# Shaping a nanobody interface against a SWIM-type domain

Target sequence: MGLERMVEKAERLVRQGRVIYLGGGRYNVIGDHGTYLVNMLPDGKLTCTCQGFQTRRVCSHVAAVIILREIRGFK

Starting nanobody (VHH) sequence: QLQLVESGGGLVQAGGSMRLSCAASRNIFSGYDGWHRQAPGKQRELVAKIFFFFYDYADSVKGRFTISRDNTKNTVYLQMNSLKVEDTAVYYCAARITLSREVYWGQGTQVTVSS

The two are predicted to dock like this:
């Protein structure tokens, strides 16, 4: 339901080149309403600075980083 | 050619538990995986979806069903607890390929809950 739209938005962000690796497990994600920092912790957990993630622990920015890592073959 | 194979269905008494499995025929990353069900005379409905550690459930199954994925086995699971007669249906797994509109469906597995 809401998951489908979130994943589809994440795929759009990836296709548009809006997910930028900064090194050290950090990513800038250029969203529709601002740029957000996504951080992959050593245990594989992902965090995002956007409001949606702070309140709901789910957002298209984290999903976009997961997708980018998968297509580039990151562990 | 990606194939999805469901297993684990069968007959169970109301209040019981059952675990369905959906094994992919080869190693893939899907954009999301899901379980759907179709009862006789009804439209197919979404039961659960998973993308990594994100989950969605139909209201009718929340708290009773759990979706999970084992990437080392290319397998998605549906754990069904506290089963009710109205859960009786053919259960289908589906996978959508990342960055694609391709959707693959399994052949379905019957779940019958007797009172």
């Amino acid at each position: 339901m809401g998951l489908e739209r979130m994943v589809e938005k994440a795929e759009r962000l990836v296709r548009q080149g809006r997910v930028i690796y900064l090194g050290g497990g950090r990513y800038n994600v250029i969203g529709d309403h601002g740029t957000y920092l996504v951080n992959m912790l050593p245990d594989g957990k992902l965090t995002c600075t956007c409001q949606g993630f702070q309140t709901r622990r789910v957002c298209s920015h984290v999903a976009a980083v997961i997708i980018l890592r998968e297509i580039r073959g990151f562990k | 050619q990606l194939q999805l194979v469901e297993s684990g269905g069968g007959l169970v008494q109301a209040g019981g538990s059952m675990r369905l499995s959906c094994a992919a025929s080869r190693n893939i990353f899907s954009g999301y995986d899901g379980w759907h069900r179709q009862a006789p005379g009804k439209q197919r409905e979404l039961v659960a979806k998973i993308f990594f550690f994100f989950y969605d459930y139909a209201d009718s199954v929340k708290g009773r069903f759990t979706i999970s994925r084992d990437n080392t086995k290319n397998t998605v699971y549906l754990q069904m607890n506290s089963l009710k007669v109205e859960d009786t249906a053919v259960y289908y797994c589906a996978a959508r390929i990342t960055l694609s509109r391709e959707v693959y469906w399994g052949q379905g597995t019957q779940v019958t809950v007797s009172s």

The target was a SWIM-type domain-containing protein from a Candidatus Bathyarchaeota archaeon, or possibly one domain of it. The site was mostly helical, with a hydrophobic patch (Leu3, Val7, Val62, Ala63, Ile66, Ile67 and Ile71) accompanied by the acidic Glu4, Glu11 and Glu70.

The starting binder met the patch with a run of CDR2 phenylalanines, Phe51 to Phe54, and with Thr98 and Leu99 of CDR3. Its Lys49 and Arg96 formed salt bridges with target glutamates. Residues are numbered sequentially along each chain, not by an antibody scheme. All structures and binding outcomes here were computed, with no experimental measurements behind them.

## The edge of CDR2

Put simply, A58R left the binder predicted to stick to the target about as before. Ala58 only grazed target Met1, and arginine did the same, finding no partner for its charge. The starting design remained the parent sequence, meaning the best design so far and the basis of each new mutant.

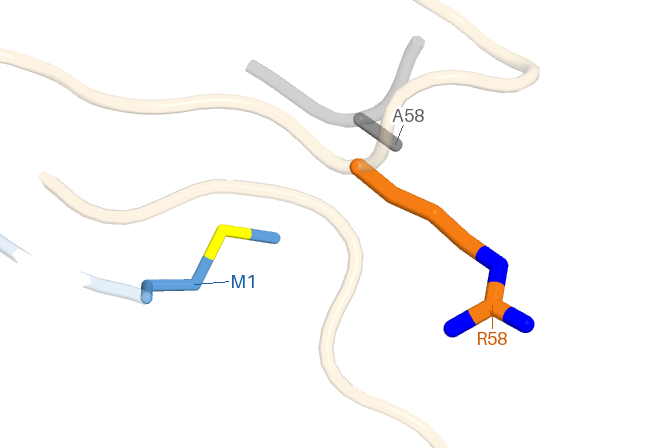
A58R is shown near target Met1, with the old side chain gray, the new one orange and the target residue blue. These views use one predicted model apiece and draw its polar contacts as dashes; some don't hold up in repeat predictions, and the text doesn't count them.

## CDR2 and CDR3 across the helices

The predicted effect of Y32F+F54I+L99Y on binding was strongly unfavorable. In the parent sequence, CDR1's Tyr32 hydrogen-bonded to target Glu4, Phe54 lay against target Met6, Val58 and Val62, and Leu99 nestled among target Glu11, Arg15, Ile67 and Ile71. The mutant could not be placed reliably on the target, and the effects of a lost hydroxyl, a lost ring and added bulk could not be separated.

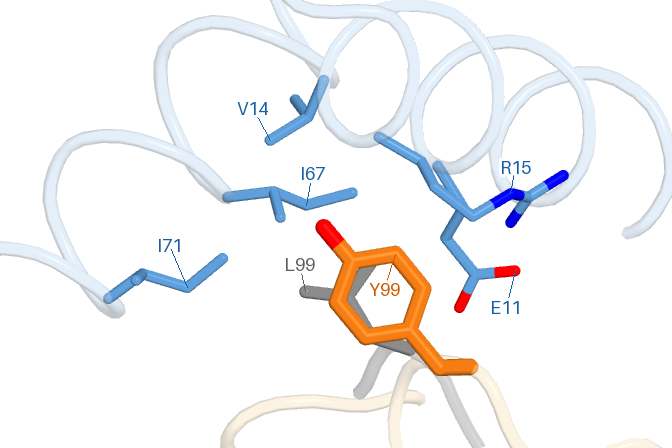
L99Y is shown with target Glu11, Val14, Arg15, Ile67 and Ile71.

In the F54E+D56W+L99K mutant, the modelled interaction was greatly weakened, and again no dependable binding geometry emerged. Two hydrophobic side chains became charged, while a bulky tryptophan replaced Asp56, which had hydrogen-bonded to the backbone of target Gly2 and Leu3. Burying charge against nonpolar surface is costly and may have contributed.

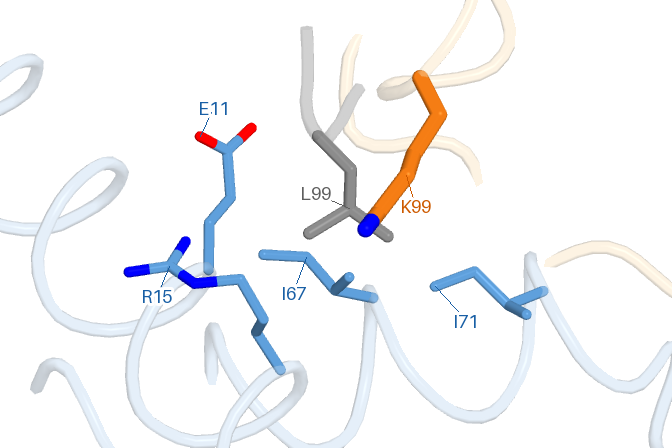
L99K is shown with target Glu11, Arg15, Ile67 and Ile71.

D56Y alone was predicted to make the binder stick less tightly. Tyrosine kept the contact with target Leu3 but lost the hydrogen bonds to the backbone, and binder Phe51 came away from target Ile66. A large ring probably fitted poorly at the start of this helix, where exposed backbone amides tend to suit a carboxylate.

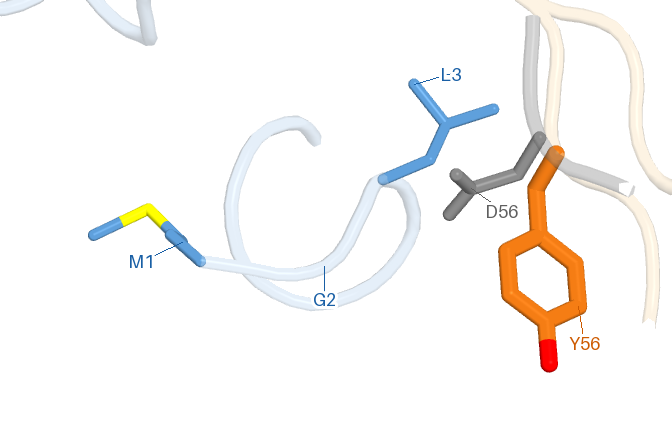
D56Y is shown with target Met1, Gly2 and Leu3.

For F51Y+F54W+R96N, the computed effect on binding was highly unfavorable. Binder Phe51 had sat in the middle of the patch, against target Leu3, Val7, Ala63, Ile66 and Ile67, and Arg96 had paired with target Glu11. Enlarging two aromatic side chains may have crowded the interface, but there was no trustworthy model of the complex to check this against.

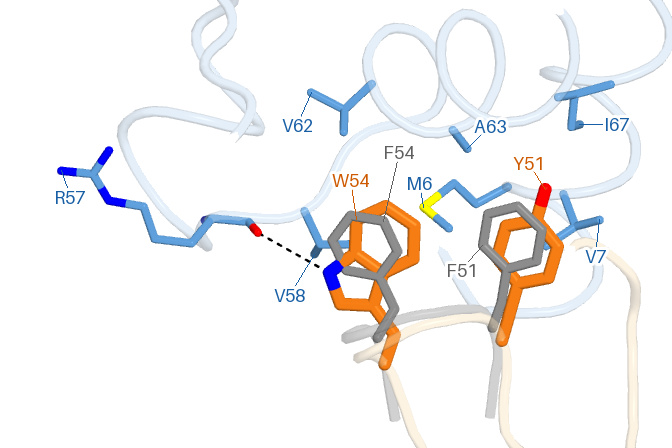
F54W and F51Y are shown with target residues including Met6, Val7, Val58, Val62 and Ala63.

In the F29Y+F54Y+R96N mutant, the predicted interaction was weakened. CDR1's Phe29 had rested on target Glu70, whereas Tyr29 only skimmed Glu70 and Lys75. Tyr54 held target Val58 and Val62 but lost Met6, and Asn96 gave up the salt bridge to target Glu11. Every edited position lost some contact, so none could be singled out.

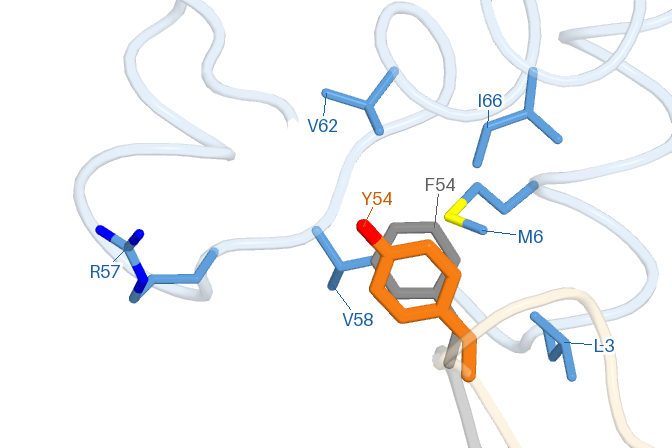
F54Y is shown with target Leu3, Met6, Arg57, Val58, Val62 and Ile66.

D56N+R96T+T98L was expected to leave the binder sticking about as tightly as before. Asn56 lost the hydrogen bonds to the target backbone and Thr96 lost the salt bridge, while Leu98 touched target Ile67 as threonine had. Binder Phe29, Tyr32 and Phe54 also shed some packing.

New contacts may have compensated: binder Arg101 formed a salt bridge with target Glu8, and binder Lys49 and Leu99 reached target Leu3 and Val14, respectively. With no net gain, the edits were not kept.

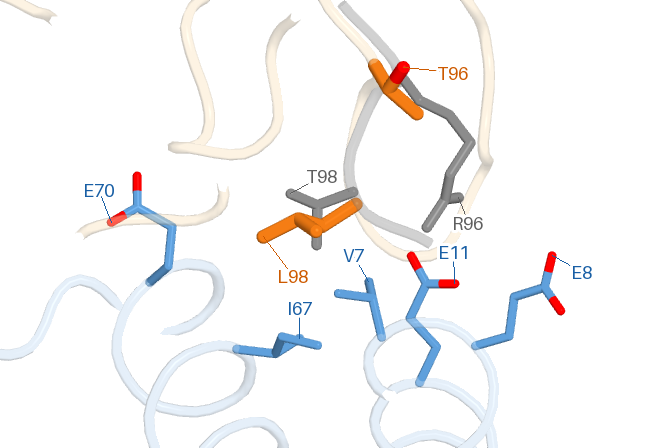
T98L and R96T are shown with target Val7, Glu8, Glu11, Ile67 and Glu70.

## In and around the hydrophobic patch

The predicted effect of K49W on binding was unfavorable. Lys49 in CDR2 had formed a salt bridge with target Glu4; tryptophan leaned on Leu3 and Glu4 but could not answer the charge. Binder Phe29, Tyr32 and Phe51 also lost packing against target Glu70, Glu4 and Ile66, respectively, suggesting that the large ring disturbed the wider fit.

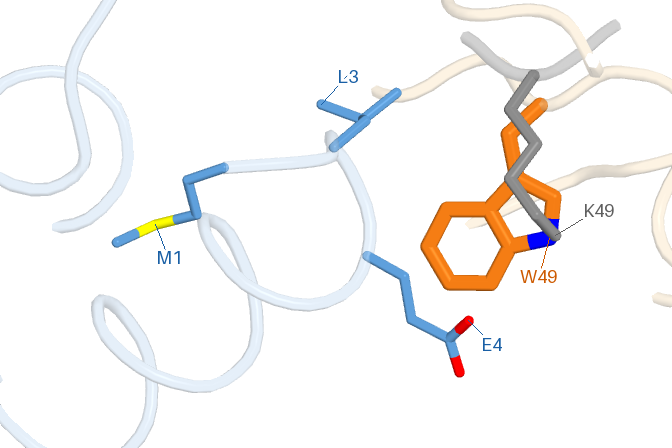
K49W is shown with target Met1, Leu3 and Glu4.

In the F51M+Y57N+L99M mutant, the computed interaction was weakened. Met51 kept target Leu3 and Val7 but lost Ala63, Ile66 and Ile67, and Asn57 lost a faint contact with target Met1. Met99 retained leucine's contacts and added target Val14. Nearby, binder Phe52 gained target Ile67, while Phe54 lost target Met6. The reduced coverage at position 51 was a plausible cause, though it was not isolated.

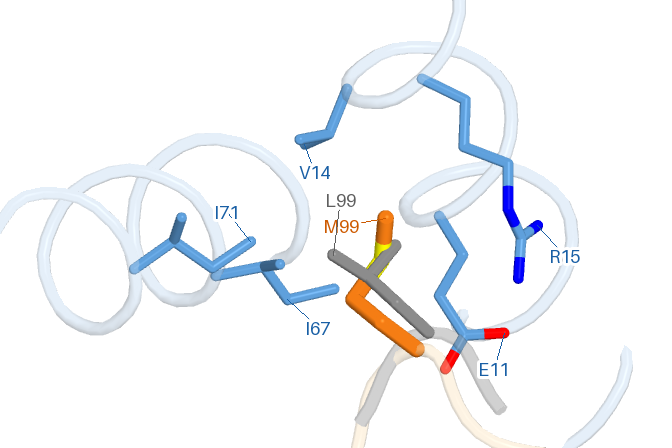
L99M is shown with target Glu11, Val14, Arg15, Ile67 and Ile71.

Put simply, F51L was predicted to make the binder stick far less tightly. This one edit left it without a reliable bound position. Phenylalanine had spanned both helical segments of the site, so hydrophobicity alone was apparently insufficient: the position seemed to need the ring's reach and flat shape.

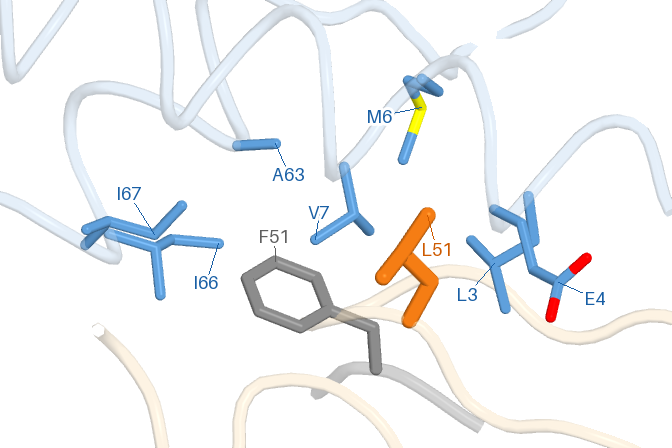
F51L is laid onto the pose of the parent sequence, with target residues including Leu3, Val7, Ala63, Ile66 and Ile67.

Y32I+F52L+I97L had an unfavorable effect on modelled binding. Ile32 kept target Val7 but lost both the hydrogen bond and the packing with Glu4. Leu52 still met target Ile66, and Leu97 lost a marginal contact with target Glu11. Binder Phe29, Phe51 and Phe54 slipped off target Glu70, Ile66 and Val62, respectively, hinting at a general loosening that could not be assigned to one edit.

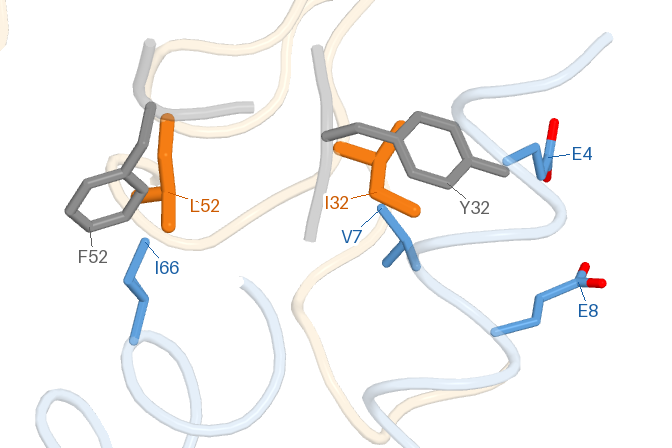
Y32I and F52L are shown with target Glu4, Val7, Glu8 and Ile66.

In the F53Y mutant, the predicted interaction was strengthened, and this became the parent sequence. Phe53 had pressed against target Ile66, whereas Tyr53 lightly brushed Leu46, Val62 and Ile66; binder Phe54 also lost target Met6. These contacts did not explain the gain, although a hydroxyl may suit the rim of a hydrophobic patch.

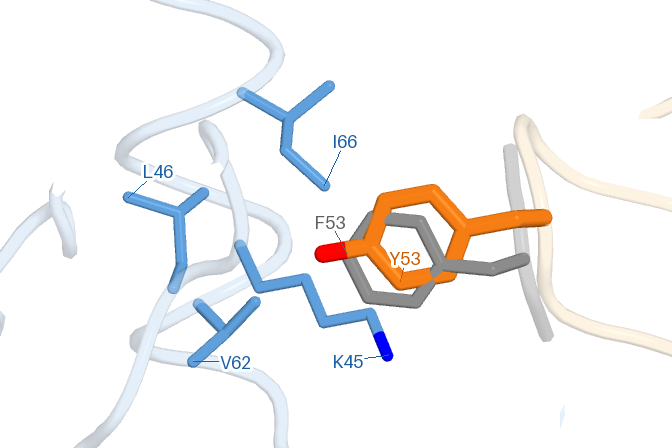
F53Y is shown with target Lys45, Leu46, Val62 and Ile66.

F52I was expected to make the binder stick less tightly than the new parent sequence. Isoleucine touched target Ile66 just as phenylalanine had, but binder Phe54 traded target Val62 for Met6. A side chain that branches next to the backbone may have shifted the way the loop presented its other rings.

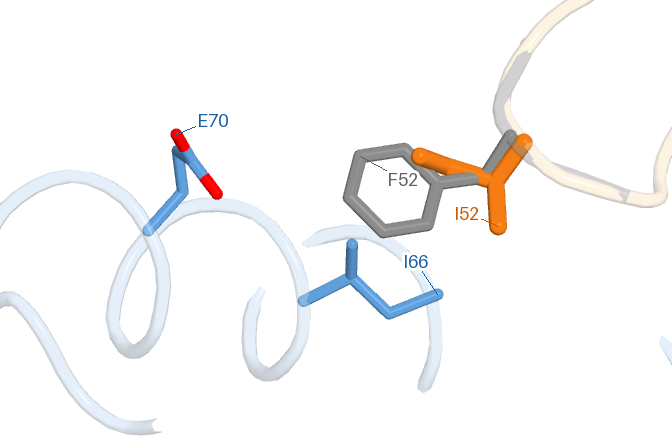
F52I is shown with target Ile66 and Glu70.

## CDR3 beside target Glu11 and Arg15

The computed effect of L99G on binding was severely unfavorable. In the parent sequence, Leu99 lay against target Glu11, Arg15 and Ile71, and its backbone hydrogen-bonded to the first two. Glycine kept only a glancing contact with Ile71, and binder Tyr32 lost its hydrogen bond to target Glu4. Glycine can make the same backbone bonds in principle, so the leucine side chain had probably held the loop in place for them.

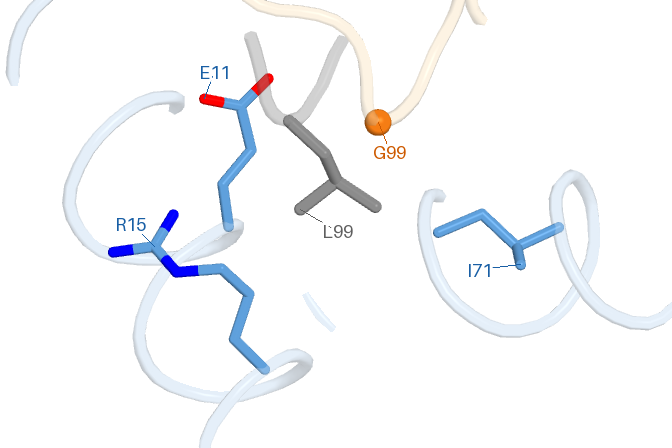
L99G is shown with target Glu11, Arg15 and Ile71.

## CDR1 and the contacts around target Leu3

Y32L was predicted to make the binder stick more tightly, and it joined F53Y in the parent sequence. Tyr32 had touched and hydrogen-bonded to target Glu4. Leucine gave up that bond, stayed against Glu4 and added target Leu3, so the nonpolar contact may have been worth more. Isoleucine had not reached Leu3, perhaps because of its different branching, though it had come with other edits.

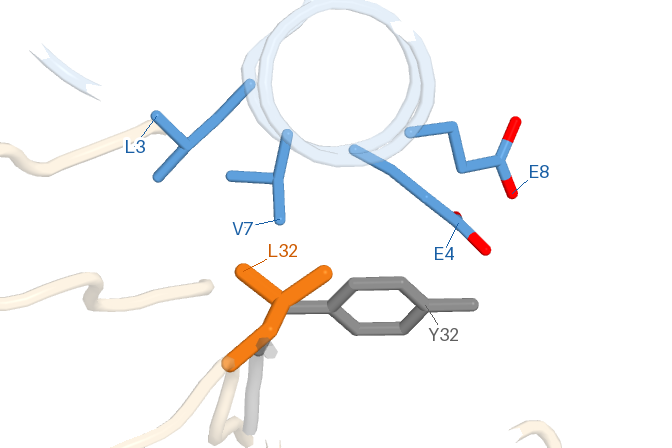
Y32L is shown with target Leu3, Glu4, Val7 and Glu8.

In the F29R+S30N+D56E mutant, the modelled interaction was strengthened, and all three edits were carried forward. Phe29 had no stable target contact by this stage, whereas Arg29 lay along target Glu70 and formed a salt bridge with it. Asn30 touched Glu70 as serine had, and Glu56 preserved aspartate's packing on target Leu3 and the hydrogen bond to its backbone. The new charge pair was the most visible change, but its contribution was not tested alone.

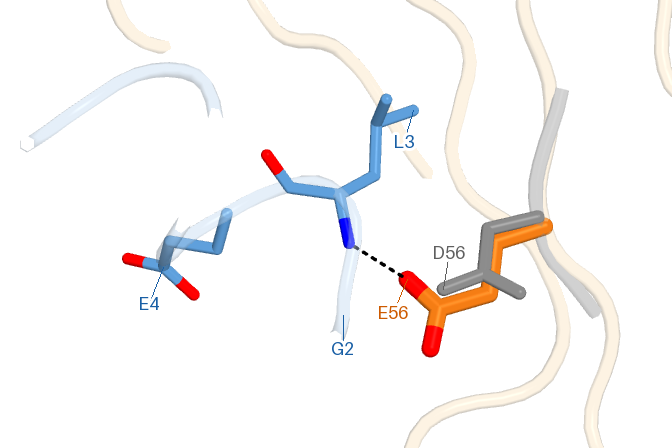
D56E is shown with target Gly2, Leu3 and Glu4.

The predicted effect of I50W on binding was unfavorable, and the edit was dropped. At this CDR2 position, both side chains scarcely reached target Leu3, while binder Lys49 gained a contact with it in the mutant. The interface contacts offered no clear reason for the loss.

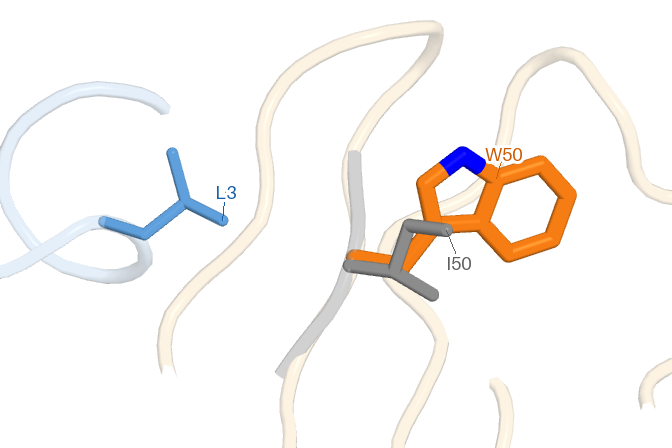
I50W is shown with target Leu3.

## The interface as a whole

The best design carried F29R+S30N+Y32L+F53Y+D56E and was predicted to bind far better than the starting nanobody. In its confidently modelled interface, binder Tyr53 rested on target Lys45 and hydrogen-bonded to the backbone of Leu46, suggesting a role for the hydroxyl that had not been evident when it was introduced.

Final sequence: QLQLVESGGGLVQAGGSMRLSCAASRNIRNGLDGWHRQAPGKQRELVAKIFFYFYEYADSVKGRFTISRDNTKNTVYLQMNSLKVEDTAVYYCAARITLSREVYWGQGTQVTVSS

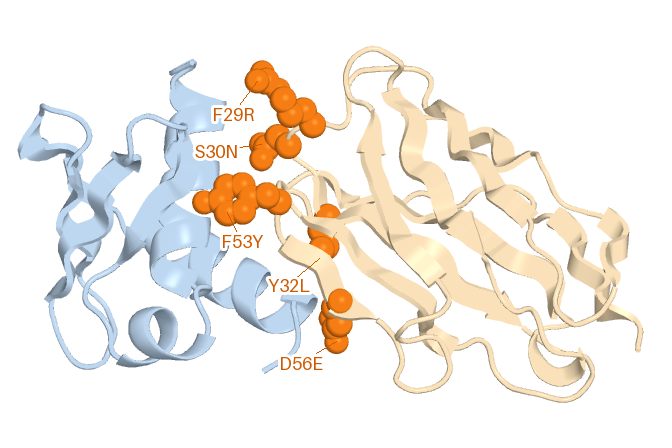
The whole final complex is shown with the target pale blue, the binder pale orange and the side chains that differ from the start as orange spheres.

Against this target, the predictions favored two hydrophobic anchors on the binder: phenylalanine at 51, spanning the patch, and leucine at 99, beside target Glu11, Arg15 and Ile71. Around them, they favored phenylalanine at 52, tyrosine at 53 and leucine at 32. Phe54 also seemed worth keeping, though it was only ever changed alongside other residues.

At the polar margins, the predictions favored lysine at 49 facing target Glu4 and an acidic residue at 56 by the backbone of target Leu3. Arginine at 29, facing target Glu70, was part of a favorable combination. Binder Arg96 paired with target Glu11 but was dispensable in one mutant that gained contacts elsewhere. The predictions argued against shrinking the side chains at 51, 52 or 99, and against placing bulky aromatic rings at 49, 50 or 56.